Client: The target is a Neptunomonas response regulator receiver domain-containing protein: MNNTLLIVDDSRVSRMILSKVFSSLASDWTVIEAENGEGAIQQAEKHQPSLIIMDLNMPLLNGLDAALILKPKMPNTTFVILTADIQESSKAKVNSLGIHFIEKPITESVVQQALEFWSTEHV

The starting design is a 68-residue minibinder: QSSREERRQRIARHLEILMEILEEFEEAHEEMDDSGDSDDDRRENAEVIYYLYAEIISAEEQLKAFDQ

Where do they meet?

Consultant: The binder's first helix lies against the target's helical Met16, Ile17, Lys20 and Val21 and the stretch from Glu103 to Glu108. Its second helix meets target Arg12, Val13 and Met16. All structures and binding changes here are predictions, not measurements. Each variant is compared with the best design so far, the reference.

Client: What do Arg13Tyr and Leu18Glu do in the binder's first helix?

Consultant: They are predicted to impair binding severely. In the reference, Arg13 pairs with target Glu108 and Leu18 rests on target Ile17; the variant has no reliable placement. Burying a charge may be costly, but neither substitution is tested alone.

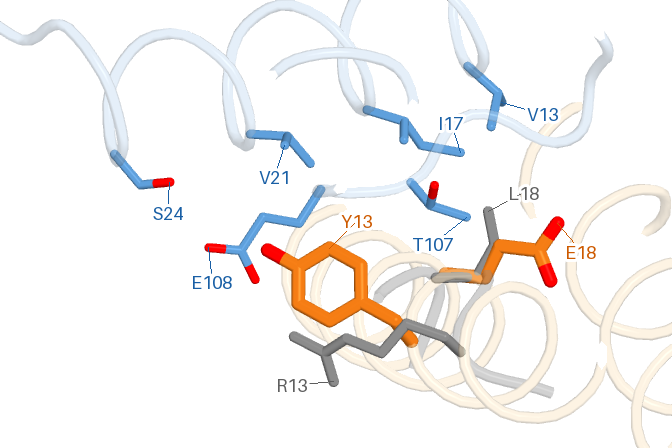
Arg13Tyr and Leu18Glu near target Ile17 and Glu108, with old side chains gray, new ones orange and target residues blue. Here and below, any dashes link polar atoms that lie close in one sampled model; the text follows the consensus of the predictions, so the two can differ.

Client: And Arg10Ala with Arg13Glu?

Consultant: Predicted binding is about the same, so the reference stays. Salt bridges to target Glu103 and Glu108 disappear, suggesting they are dispensable. Ala10 still meets target Pro105, and Glu13 hydrogen-bonds to the backbone of target Glu108 despite their like charges.

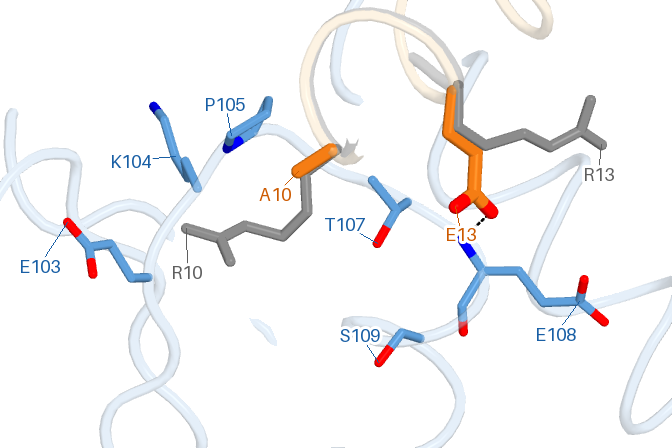
Arg10Ala and Arg13Glu beside target Glu103, Pro105 and Glu108.

Client: What about Tyr51Glu, in the second helix?

Consultant: The modelled interface improves, making this the reference. Tyrosine only grazes target Val13, whereas glutamate forms a salt bridge with target Arg12. Binder Glu44 and Glu47 join in, so an acidic cluster around that positive side chain probably explains the gain.

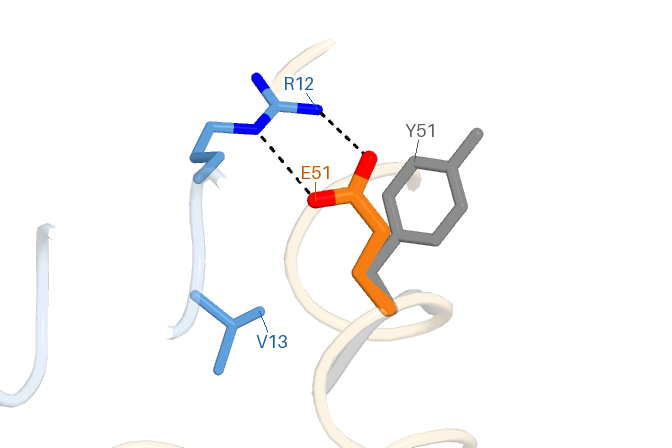
Tyr51Glu with target Arg12 and Val13.

Client: How does Ile17Tyr fare in the first helix?

Consultant: It is a far poorer predicted binder. The binder's isoleucine sits against target Val21, while the tyrosine variant finds no dependable pose. The larger ring may fit that hydrophobic spot badly.

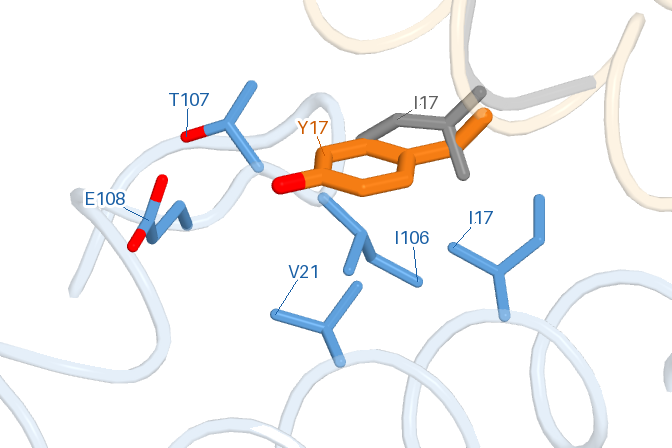
Binder Ile17Tyr near target Ile17 and Val21.

Client: And Ile17Met with Glu51Trp?

Consultant: The predicted effect is strongly negative. The substitutions replace the partners of target Val21 and Arg12, and no convincing complex emerges. Either could be responsible.

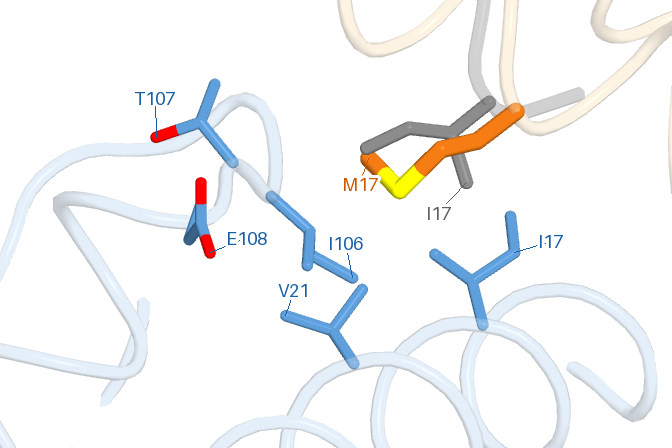
Binder Ile17Met near target Ile17 and Val21.

Client: What of Ser2Met, Ile11Thr, Ile21Leu and Glu44Asp together?

Consultant: They are predicted to strengthen binding, and all carry forward. Met2, in the binder's opening loop, gains contact with target Glu103. Leu21 keeps target Ile17 and Lys20 and adds Met16. This packing may outweigh Thr11 loosening from target Pro105, Asp44 loosening from target Arg12, and binder Arg10 losing its salt bridge, though no substitution can take sole credit.

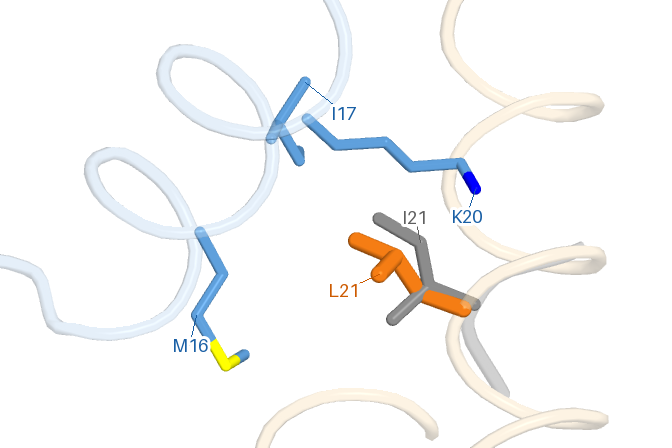
Ile21Leu with target Met16, Ile17 and Lys20.

Client: What does Glu51Trp do alone?

Consultant: The modelled interface deteriorates sharply. Tryptophan merely brushes target Val13, and both position 51 and binder Glu47 lose their salt bridges to target Arg12. That suggests charge matters more here than aromatic bulk.

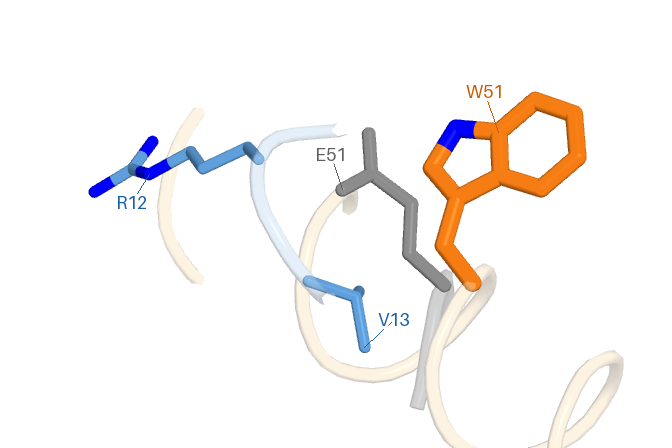
Glu51Trp with target Arg12 and Val13.

Client: And Arg10Ala with Phe25Arg, both in the first helix?

Consultant: This is a better predicted binder and becomes the reference. Ala10 keeps target Pro105 but gives up a hydrogen bond to target Ser109, and Arg25 scarcely reaches target Met16, where phenylalanine rests. Binder His14 gains packing against target Ile106, which may help, but the contacts do not clearly explain the improvement.

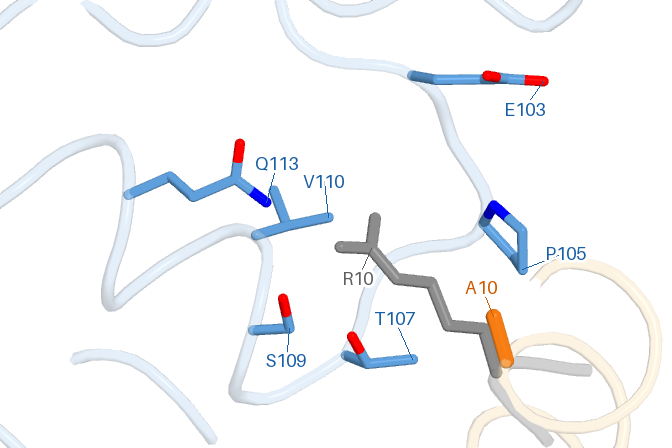
Arg10Ala near target Glu103, Pro105 and Ser109.

Client: How does Ile17Tyr behave on this reference?

Consultant: It is again predicted to weaken binding greatly. This time tyrosine touches target Ile17, Val21 and Glu108 and hydrogen-bonds to the last. Those added contacts do not explain the loss; perhaps the site suits a compact aliphatic side chain.

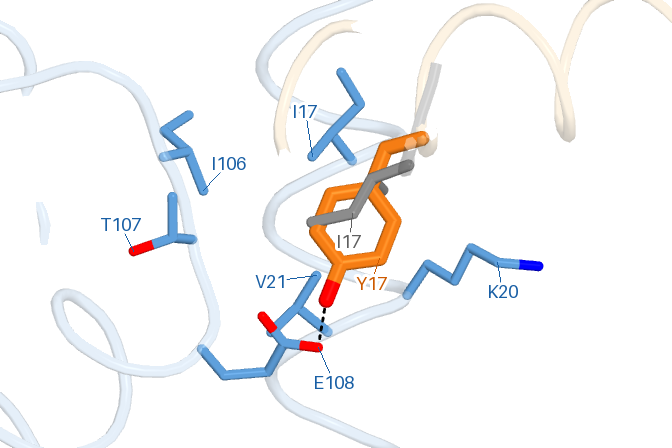
Binder Ile17Tyr among target Ile17, Val21 and Glu108.

Client: What about Leu52Gln, in the second helix?

Consultant: Predicted binding is much weaker. Leucine covers target Val13, and with glutamine the binder cannot be placed reliably. A polar amide is probably a poor partner for that nonpolar surface.

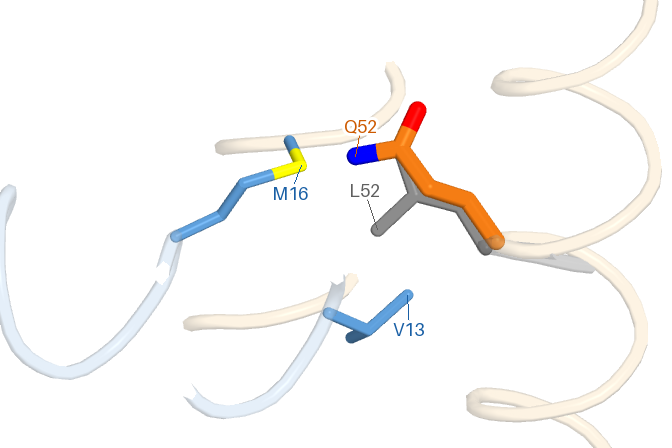
Leu52Gln laid onto the earlier design's pose, near target Val13 and Met16.

Client: And Val48Ile, one turn away?

Consultant: The predicted effect is neutral, so Val48 stays. Both side chains lie against target Arg12 and Met16, and binder Arg25 now settles on that methionine too. The extra carbon seems tolerated without benefit.

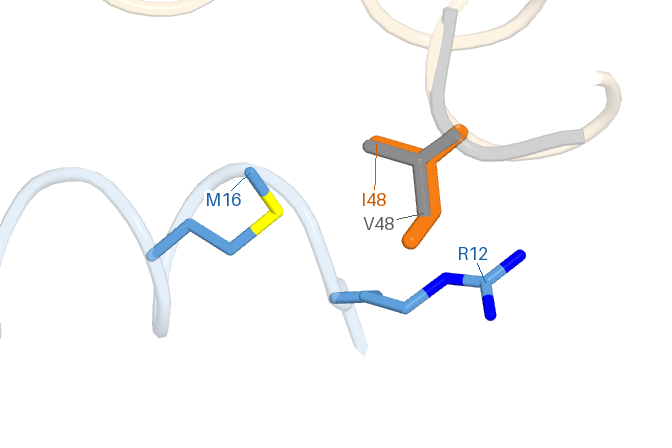
Val48Ile with target Arg12 and Met16.

Client: What does Arg13Glu do by itself?

Consultant: Predicted binding hardly changes, and Arg13 is kept. Glutamate loses the salt bridge to target Glu108 and most contact with target Thr107, while binder Ile17 gains contact with target Ile17. Again, that bridge appears optional.

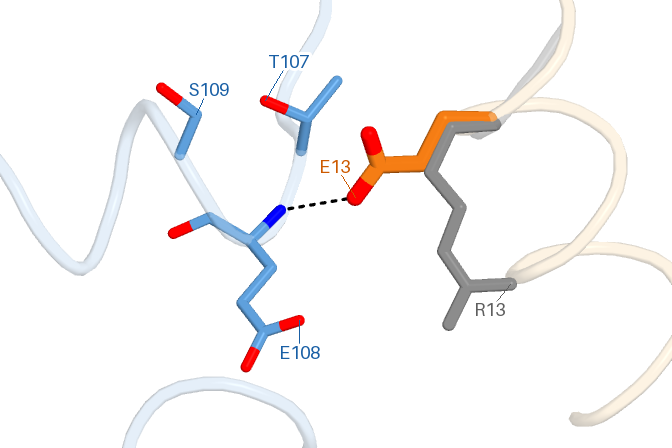
Arg13Glu beside target Thr107 and Glu108.

Client: How about Gln1Tyr, Met2Asn, Glu47Ser and Glu55Met?

Consultant: Together they are predicted to impair binding. Tyr1, Asn2 and Ser47 make no lasting contact, while Met55 meets target Val13 as glutamate does. Target Arg12 loses its bridges to binder positions 47 and 51, a plausible cause, although packing by binder positions 2 and 21 also suffers.

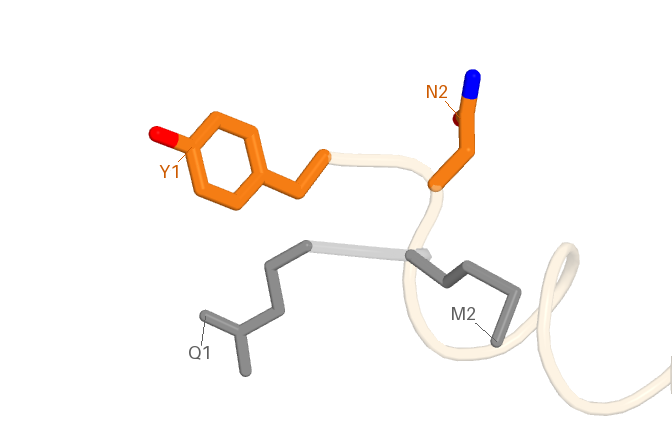
Gln1Tyr and Met2Asn, with the old binder laid onto the new pose and no target residue close enough to draw.

Client: And His14Trp with Glu20Gln, in the first helix?

Consultant: The modelled interface deteriorates greatly. Tryptophan touches target Ile17, Pro105 and Ile106 but lacks histidine's hydrogen bond to the Ile106 backbone, and binder Ile17 leaves target Val21. Position 20 loses only a glancing contact with target Lys20, so His14Trp is the likelier cause, though it is not isolated.

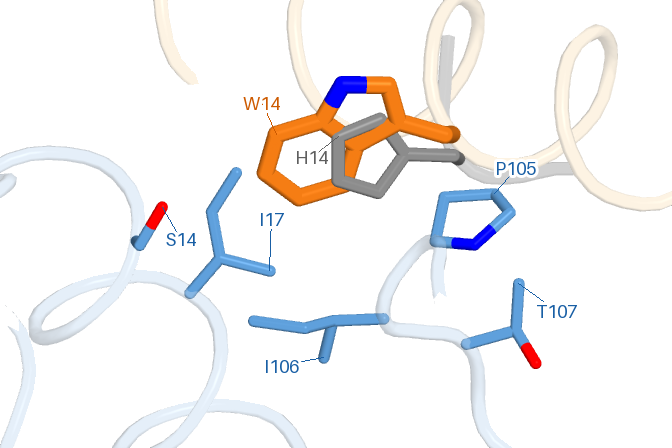
His14Trp among target Ile17, Pro105 and Ile106.

Client: What happens with His14Tyr, Glu24Trp, Glu47Asp and Glu51Val?

Consultant: That variant is a much poorer predicted binder. Tyr14 also lacks the backbone hydrogen bond, Trp24 loses the salt bridge to target Lys20, and Asp47 and Val51 lose theirs to target Arg12. Binder Glu20 picks up the lysine, but binder Arg25 sits near the like-charged target Arg12. Several of these changes could contribute.

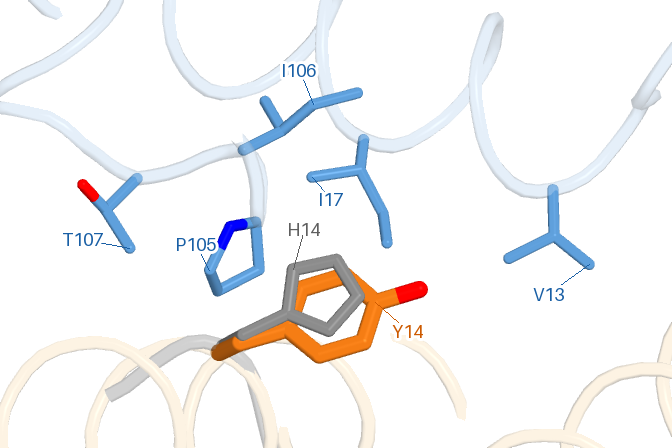
His14Tyr near target Ile17, Pro105 and Ile106.

Client: And Leu21Phe, Glu24Leu, Glu47Ile and Glu55Phe?

Consultant: The predicted effect is negative. Both phenylalanines keep their predecessors' partners, but Leu24 and Ile47 cannot form salt bridges with target Lys20 and Arg12, and binder Ile17 loses target Val21. Extra hydrophobic bulk apparently fails to compensate.

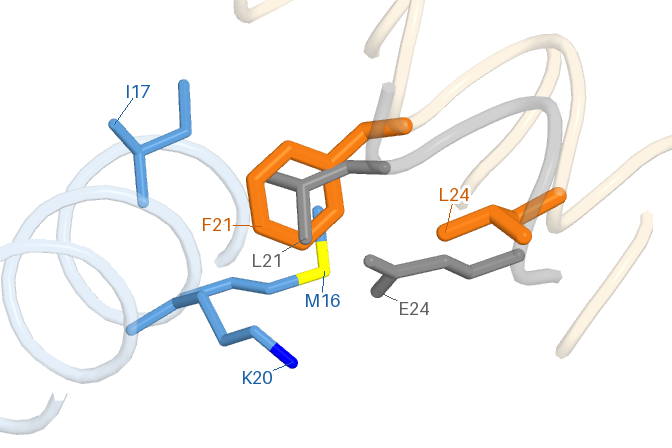
Leu21Phe and Glu24Leu with target Met16, Ile17 and Lys20.

Client: What about Thr11Val with Asp44Gln?

Consultant: Predicted binding is essentially unchanged, so neither is kept. Val11 sits more closely against target Pro105, while Gln44 loses the salt bridge that Asp44 makes with target Arg12 in this reference. The effects may cancel, or both may be small.

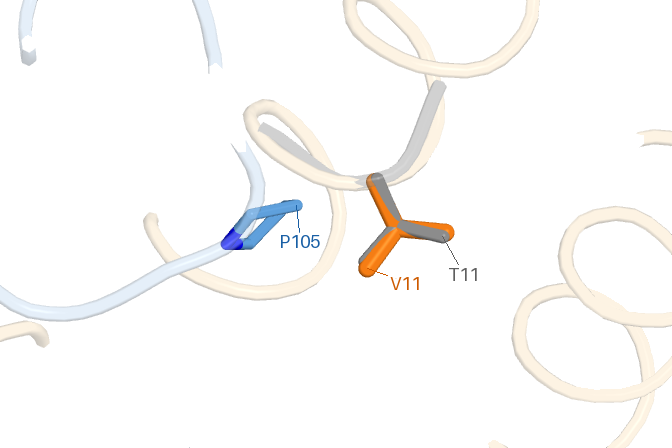
Thr11Val beside target Pro105.

Client: Which design is best overall?

Consultant: The one carrying Ser2Met, Arg10Ala, Ile11Thr, Ile21Leu, Phe25Arg, Glu44Asp and Tyr51Glu, a far better predicted binder than the start, with a confidently modelled interface: QMSREERRQATARHLEILMELLEEREEAHEEMDDSGDSDDDRRDNAEVIYELYAEIISAEEQLKAFDQ

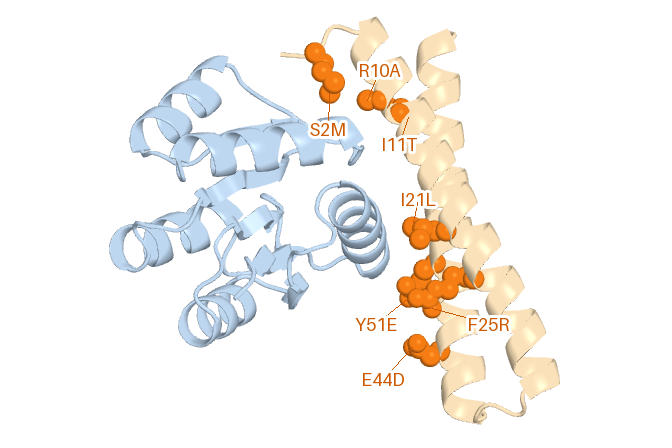
The whole final complex, with the target pale blue, the binder pale orange and side chains that differ from the start as orange spheres.

Client: So what does this target want from a binder?

Consultant: The predictions favor a hydrophobic center bordered by acidic side chains. Binder Asp44, Glu47 and Glu51 surround target Arg12, with the clearest evidence for Glu51, and binder Glu24 pairs with target Lys20.

In the center they favor aliphatic binder residues: Ile17 on target Val21, Leu18 on target Ile17, Leu21 across target Met16, Ile17 and Lys20, Leu52 on target Val13, and valine or isoleucine at 48. Histidine suits binder position 14, apparently because it combines packing with a hydrogen bond to the target Ile106 backbone. The binder's arginines at 10 and 13 seem replaceable.

The predictions argue against aromatics at binder position 51, tyrosine at 17 and glutamine at 52. Less directly, from combined substitutions, they also disfavor a charge at 18, larger rings at 14, and trading the salt-bridging glutamates for hydrophobic bulk.